Side-chain recognition between a minibinder and a Pim-1-like kinase

Target sequence: MPPARPWPRPRPRRRRRPRASRLSLALARLRPSWRWRFWAGLSAWGWGGKAQEALQQRYRIGSLLGRGGFGRVFSATRLSDGAPVAIKKVPRNRIRDWGELPDGTSAPLEIVLLDKVSTGFSGVVQMLEWFELPKHIVMVLERPERCEDLQRFIRARIFLSEEEARELFRQVLEAVRHCTSCGVLHRDIKPENILVDLDTGEAKLIDFGCGTYLQDTA

Starting binder sequence: SAASEIQIIIDYIKSFKVQTEDSKQIRKELEKIKENLEKYGNLKEALKEGYRVYREWFVEVESPELKNALLLLKQLVYIFLPAEASQ

The two are predicted to dock like this:
């Protein structure tokens, strides 16, 4: 577990689920001895090997798409169906804020927020799964096959027609409203964090690394 | 027109559970910008005024929701007038 607010932050509870795909969620409901064993079992010894193997079995990692915040983002392909994805790797020692998934599992706040907003709405990037490796947290995110951020999109066109501008803004607003309805504030809305699908013209809000909770549940 | 997008930001701020003096002042400024845009049609001037509201208030307000609304305002300005919002 990480420093800063590492786990051992007895913290938030987040529920751990059978995450051969994203680190065991269901097991988090077990009693304290399970919680210790889970924490210890998430140590570098067994977890790093199995999580690394699962990642390699499911995805082919491609080129570096960029660096942001404290992490790197790579293009990748899901091997089961060929779907394009993005893989974001963040060093554990760079993670300062942690939260809790619904099953009580502790996770980096970015993952908790992505879990909350990943409901299938196309205006926000969907997190497909995540892996905890000994030195890195890895997020698997949906990716349009042909896409670029809004800053590059606008620069390539020099300017947008009023109609294009209104439509893009409407989509950004709908993405923010979706986040609000999920209890999430993005806090870093900027052109670099708005991805445009070049085939559909649809915008997606990305990079929740600066985000926070909007409000507690009622 | 951009007047409808400005109204959407006003409505977003109105939806906050807690209205502060800052949120009321920002809504008042945005209402004035929208009214002037509707009356005079000067889109560039309205966007410059919107950017001024962002610049003057973003560091002043403490509310995370209000900061988020100001970022949306900046995005509105950027999408329509990127040279003005490129700082």
């Amino acid at each position: 577990m990480p420093p800063a607010r590492p786990w051992p932050r007895p913290r938030p509870r987040r529920r751990r689920r059978p995450r051969a795909s994203r680190l065991s969620l269901a097991l988090a409901r077990l009693r304290p001895s399970w919680r210790w064993r889970f924490w210890a079992g998430l140590s570098a010894w067994g977890w790093g090997g199995k999580a690394q193997e699962a990642l390699q079995q499911r995805y082919r990692i491609g080129s570096l798409l960029g660096r942001g915040g404290f992490g790197r983002v790579f293009s990748a392909t899901r091997l089961s169906d060929g779907a394009p994805v993005a893989i974001k790797k963040v060093p554990r020692n760079r993670i300062r804020d942690w939260g809790e998934l619904p099953d009580g599992t502790s996770a980096p706040l970015e993952i908790v927020l992505l879990d909350k907003v990943s409901t299938g709405f196309s205006g926000v990037v969907q997190m497909l799964e995540w892996f905890e490796l000994p030195k890195h947290i890895v997020m698997v995110l949906e990716r349009p096959e042909r896409c670029e951020d809004l800053q590059r999109f606008i620069r390539a066109r020099i300017f947008l027609s009023e109609e294009e501008a209104r439509e893009l803004f409407r989509q950004v607003l709908e993405a923010v409203r979706h986040c609000t309805s999920c209890g999430v504030l993005h806090r870093d809305i900027k052109p670099e964090n708005i991805l445009v699908d070049l085939d559909t013209g649809e915008a997606k809000l990305i990079d929740f690394g600066c985000g926070t909770y909007l409000q507690d549940t009622a | 027109s951009a007047a409808s997008e400005i109204q959407i930001i006003i409505d977003y701020i109105k939806s906050f559970k807690v209205q502060t003096e800052d949120s009321k002042q920002i809504r008042k400024e945005l209402e004035k910008i929208k009214e002037n845009l509707e009356k005079y049609g000067n889109l560039k001037e309205a966007l410059k005024e919107g950017y001024r509201v962002y610049r003057e208030w973003f560091v002043e307000v403490e509310s995370p929701e209000l900061k988020n609304a100001l970022l949306l305002l900046k995005q509105l300005v950027y999408i329509f007038l990127p040279a003005e919002a490129s700082q």

The target is a serine/threonine-protein kinase Pim-1-like sequence from perching birds (Passeriformes), and its partner is an 87-residue minibinder. All structures and changes in binding described here are computed predictions, and none has been checked by measurement.

The site combines a hydrophobic surface (Leu150, Ile154, Ala165, Phe169, Leu173, Val176), its charged neighbours Glu162, Arg166 and Arg170, and a loop from Leu185 to Pro191. The binder's first helix lies against target Arg166, Phe169 and Leu173, while its fourth spans the hydrophobic surface and the loop. Every target residue discussed is numbered 150 or higher, and lower numbers belong to the binder. Each mutant is built on and compared with the incumbent, the best design so far, initially the starting binder.

1. Ala2Tyr with Leu76Phe is predicted to bind less strongly than the incumbent. Ala2 only grazes target Glu162, whereas Leu76 rests on Phe169. The mutant has no reliable bound structure. Crowding at Phe169 is plausible, but the effects of the two substitutions cannot be separated.

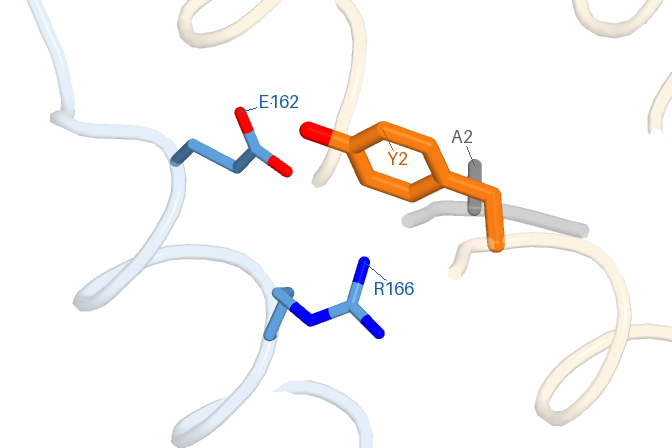
Ala2Tyr beside target Glu162 and Arg166, with the old side chain gray, the new one orange and target residues blue. Throughout, dashed lines are the polar contacts of just the one model drawn; the text follows the consensus of the predictions, so the two can differ.

2. For Ser1Tyr with Tyr78Met, the prediction is greatly impaired binding. Ser1 lightly touches target Glu162 and Arg166, and Tyr78 lies against Ile154 and Pro191. Flexible methionine may replace that broad ring poorly, although the mutant cannot be placed with confidence and either change could contribute.

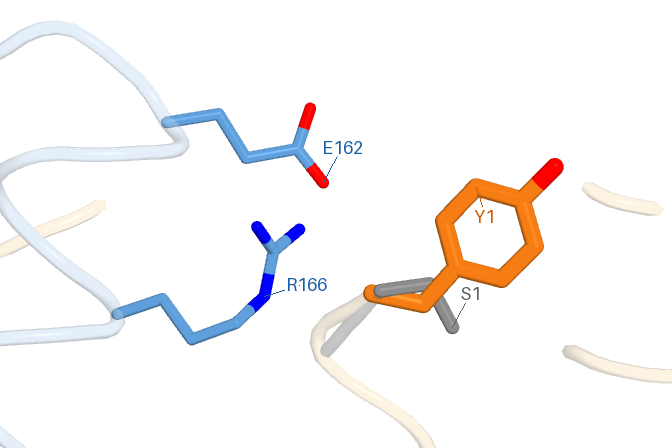
Ser1Tyr near target Glu162 and Arg166.

3. Tyr12Phe with Phe80Tyr is computed to be far worse. One hydroxyl leaves position 12, at the fringe of target Val176, Thr180 and Leu185. Another appears at position 80, where phenylalanine fits against Glu162, Ala165 and Arg166. No dependable complex emerges to show which matters more.

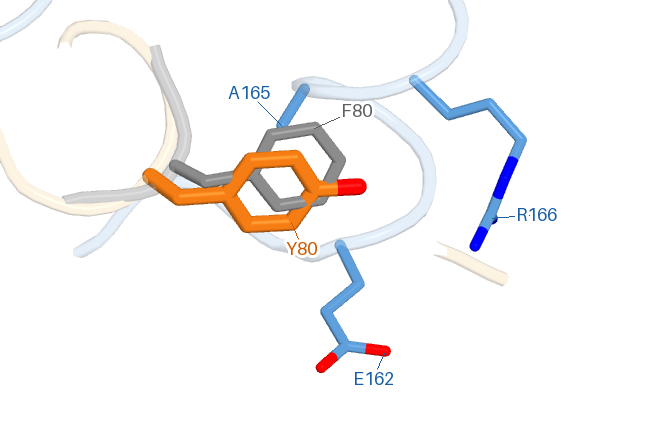
Phe80Tyr with target Glu162, Ala165 and Arg166.

4. Phe80Tyr alone is expected to bind more weakly than the incumbent. Tyrosine retains target Glu162 and Ala165 but loses Arg166, and binder Asn68 gives up its hydrogen bond to the Arg187 backbone. Accommodating the hydroxyl may shift the fourth helix. The penalty is smaller than in mutant 3, suggesting that Tyr12Phe has its own cost there.

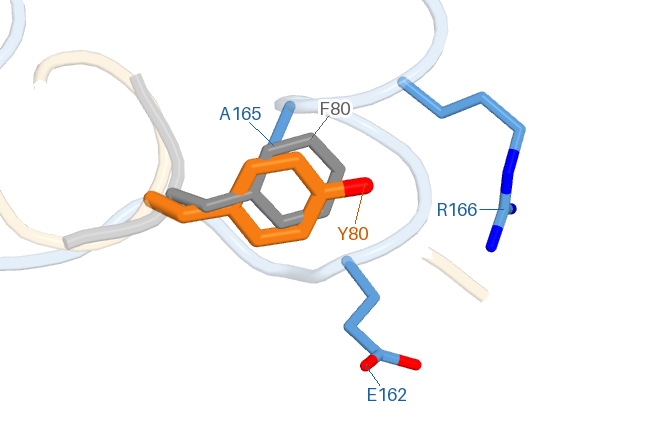
The single substitution Phe80Tyr beside target Glu162, Ala165 and Arg166.

5. Modelling of Ser1Tyr with Gln75Val gives essentially unaltered binding. Tyr1 makes a backbone hydrogen bond to target Arg166, and the shorter Val75 keeps Ile189, Lys190 and Ile194 but no longer reaches Pro191. Binder Tyr12, Lys17 and Tyr78 gain contact with Val176, Asp216 and Gln151 respectively, while Leu71 leaves Arg187. Gains and losses may cancel, and the incumbent stays.

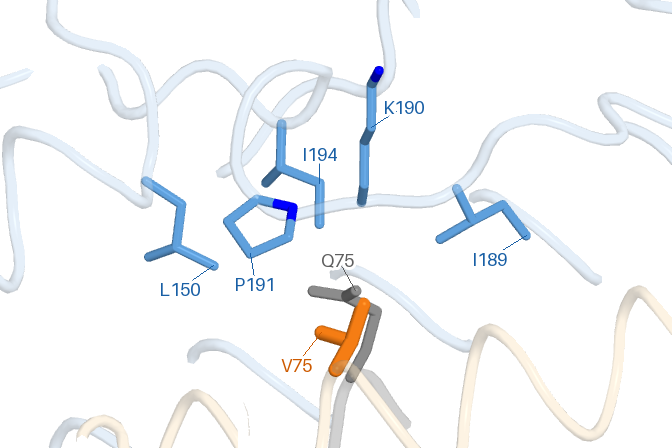
Gln75Val among target Ile189, Lys190, Pro191 and Ile194.

6. For Leu76Trp, the computed verdict is far worse. Leucine meets target Phe169, and the tryptophan mutant finds no convincing placement. Together with mutant 1, this suggests room for an aliphatic side chain here but too little for a bulky ring.

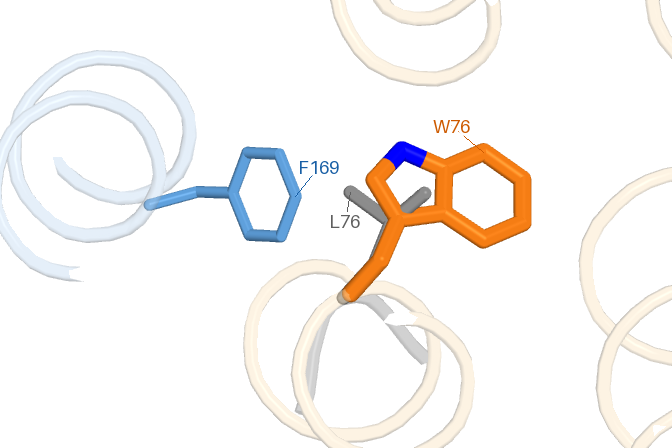
Leu76Trp next to target Phe169.

7. Ile79Pro is predicted to bind far less strongly than the incumbent. Isoleucine nestles among target Leu150, Ala165, Leu168 and Phe169, while the mutant's position is uncertain. Proline offers less hydrophobic surface and lacks the amide hydrogen used in helical bonding, so it probably harms both the contact and the helix.

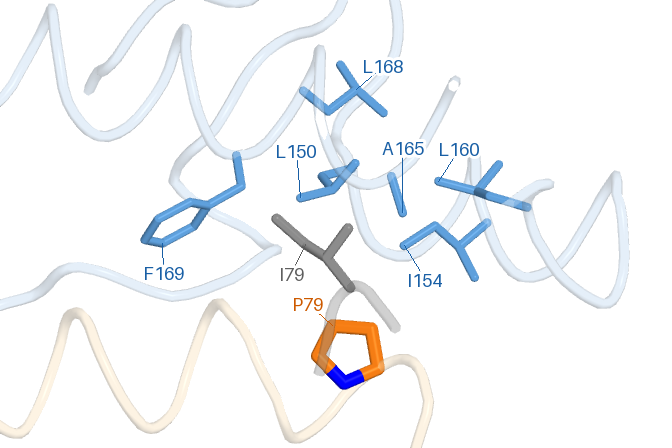
Ile79Pro, laid onto the earlier design's pose, among target Leu150, Ala165, Leu168 and Phe169.

8. The prediction for Phe80Met is little change in binding. Methionine preserves the contacts with target Glu162, Ala165 and Arg166, so an aromatic ring seems dispensable. Binder Glu5 gains a salt bridge to Arg170, Pro82 reaches Leu160 and Ala83 reaches Glu162, while Gln75 loses Ile194. These rearrangements bring no net advantage, and the substitution is not kept.

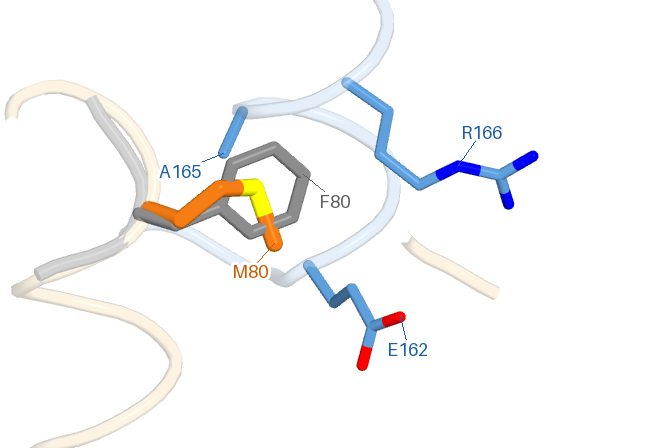
Phe80Met against target Glu162, Ala165 and Arg166.

9. Glu5Leu with Ile79Phe comes out far worse in the calculation, with no trustworthy bound arrangement. Glu5 lies on target Arg166 and Phe169 and forms a salt bridge with the arginine, which leucine cannot do. Phenylalanine may also overfill the hydrophobic recess occupied by Ile79. Either could account for the loss.

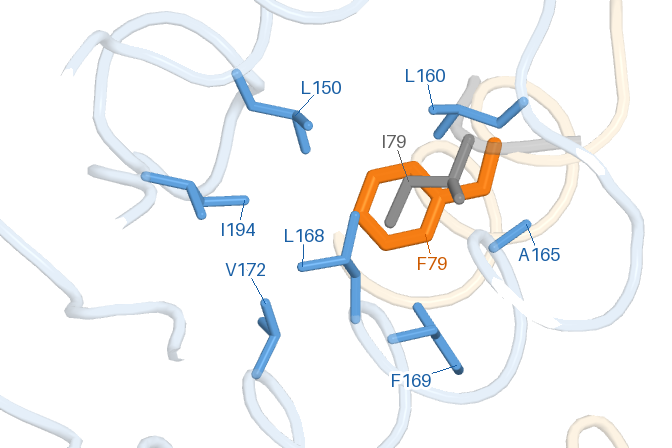
Ile79Phe among target Leu150, Ala165, Leu168, Phe169 and their neighbours.

10. Leu71Tyr is expected to bind much more weakly than the incumbent. Leucine leans on Arg187 in the target loop. Tyrosine often pairs well with arginine, but its longer, rigid side chain may not fit here. The mutant's geometry is too uncertain to tell.

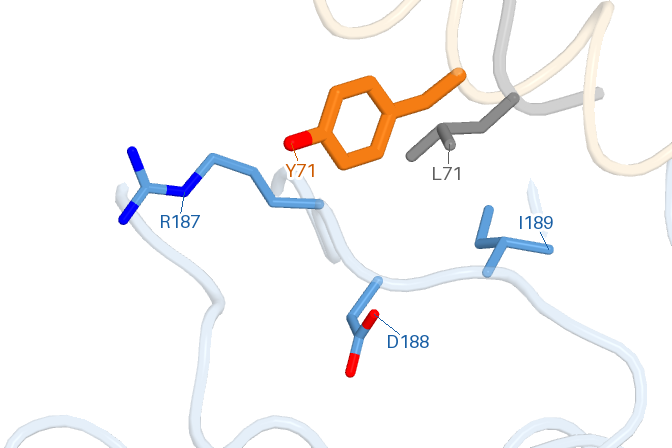
Leu71Tyr beside target Arg187, Asp188 and Ile189.

11. Modelling of Pro82Ala gives greatly improved binding. Both residues touch target Ile154, so the contact changes lie elsewhere. Arg170 gains a hydrogen bond from binder Ser4 and a salt bridge from Glu5, Tyr12 settles on Val176, and Gln75 leaves Ile194. Alanine probably allows a more regular fourth helix, seating the whole binder better. This mutant becomes the incumbent.

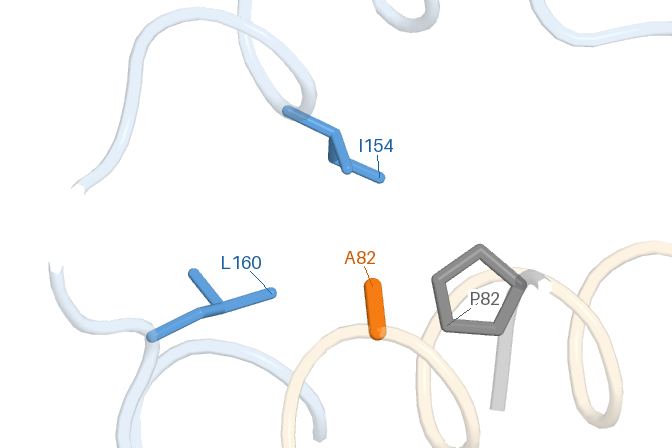
Pro82Ala near target Ile154 and Leu160, with the earlier binder laid onto the mutant's pose.

12. Ile26Val with Phe80Leu is computed to be far worse. Ile26, in the second helix, has no persistent target contact, while Phe80 meets Glu162, Ala165 and Arg166. Both substitutions remove hydrophobic bulk, but without a reliable complex neither can be singled out.

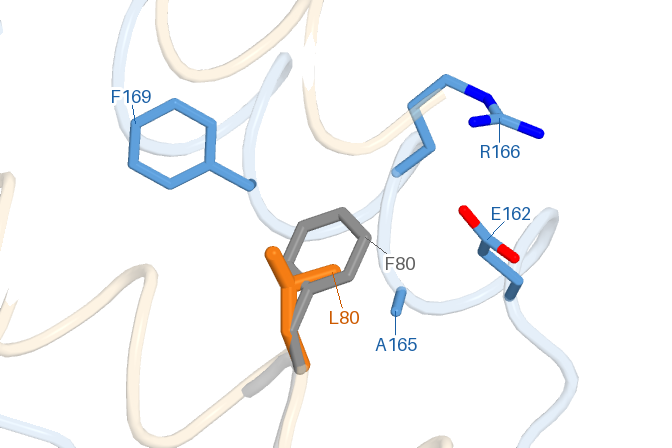
Phe80Leu, laid onto the earlier design's pose, near target Glu162, Ala165, Arg166 and Phe169.

13. Glu5Tyr is predicted to bind far less strongly than the incumbent. Tyrosine still contacts target Arg166, Phe169 and Arg170 and adds a hydrogen bond to the Arg166 backbone, but the salt bridge to Arg170 disappears. Binder Ser4 loses its hydrogen bond to Arg170, Leu71 leaves Ile189, and Gln75 regains Ile194 but loses its bond to the Ile189 backbone. Beside these arginines, a neutral ring appears a poor exchange for negative charge.

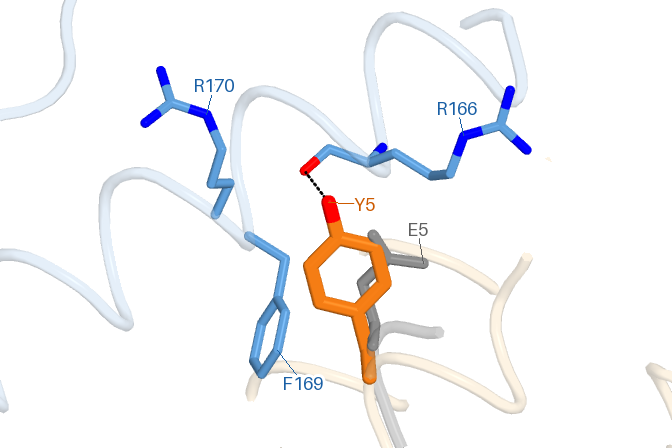
Glu5Tyr with target Arg166, Phe169 and Arg170.

14. For Phe80Leu alone, the prediction is severely impaired binding. The ring that lies against target Glu162, Ala165 and Arg166 is gone, and no well-defined complex results. Branched leucine may cover this patch less well than phenylalanine or methionine. A loss like that of mutant 12 therefore does not require Ile26Val.

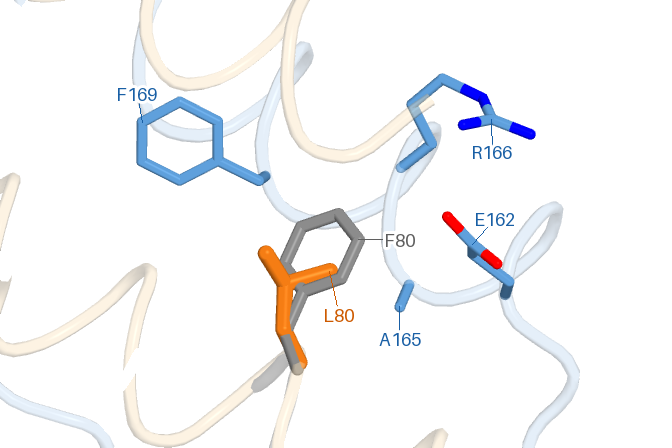
The single substitution Phe80Leu, superposed on the earlier design's pose, beside target Glu162, Ala165, Arg166 and Phe169.

15. For Arg27Ile with Phe80Leu, the computed verdict is better. Leu80 only brushes the target residues that phenylalanine rests on, binder Leu72 gains Phe169, and Ser4 loses its bond to Arg170. Comparison with mutant 14 credits the reversal to Arg27Ile, at least when Leu80 is present. Neither residue at position 27 steadily touches the target, so the contacts do not explain this, although an effect on the binder's own fold is possible. Both substitutions pass into the new incumbent.

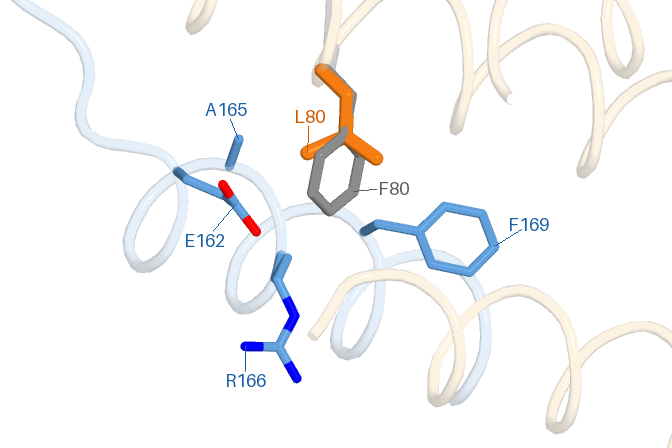
Phe80Leu facing target Glu162, Ala165, Arg166 and Phe169.

16. Ser1Phe is expected to bind much more weakly than the incumbent. The backbone hydrogen bond at position 1 moves from target Arg166 to Glu162, binder Glu5 loses its packing against Arg170, and Tyr12 gains packing against Thr180. The first helix may be displaced. Ring size alone is an incomplete explanation, since mutant 5 tolerates tyrosine here in a different background.

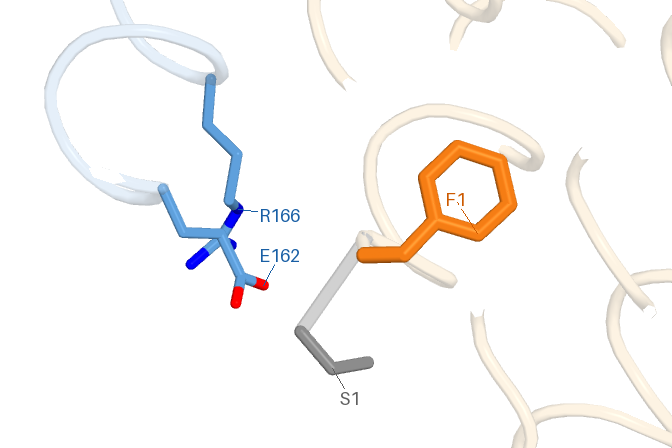
Ser1Phe near target Glu162 and Arg166.

The best design overall is mutant 15, which carries Arg27Ile, Phe80Leu and Pro82Ala. Its interface is modelled with confidence, and it is predicted to bind far better than the starting design.

Final binder sequence: SAASEIQIIIDYIKSFKVQTEDSKQIIKELEKIKENLEKYGNLKEALKEGYRVYREWFVEVESPELKNALLLLKQLVYILLAAEASQ

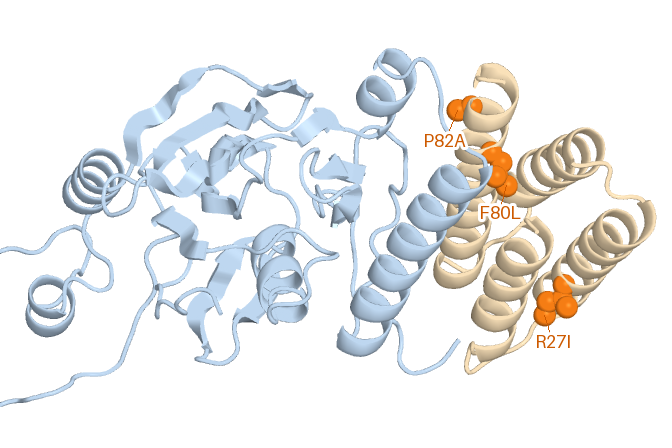
The whole final complex, with the target pale blue, the binder pale orange and side chains that differ from the start as orange spheres.

The predictions favor a binder that surrounds target Phe169 and its hydrophobic neighbours with aliphatic side chains: Ile8, Ile9, Leu72, Leu76 and Ile79. Around these, they favor acidic Glu5 facing Arg166 and Arg170, aromatic Tyr78 over Ile154 and Pro191, and Tyr12 hydrogen-bonded to Thr180. Along the target loop, Leu71 supplies packing, while Asn68 and Gln75 bond to the backbone, although valine at 75 is tolerated alongside Ser1Tyr.

Alanine is preferred to proline at position 82. Position 80 depends on context: phenylalanine and methionine are comparable in the starting design, tyrosine is worse, and leucine is favored only in company with Ile27. The predictions argue against proline in the fourth helix, bulky rings at positions 71 and 76, phenylalanine at position 1, and loss of the negative charge at position 5.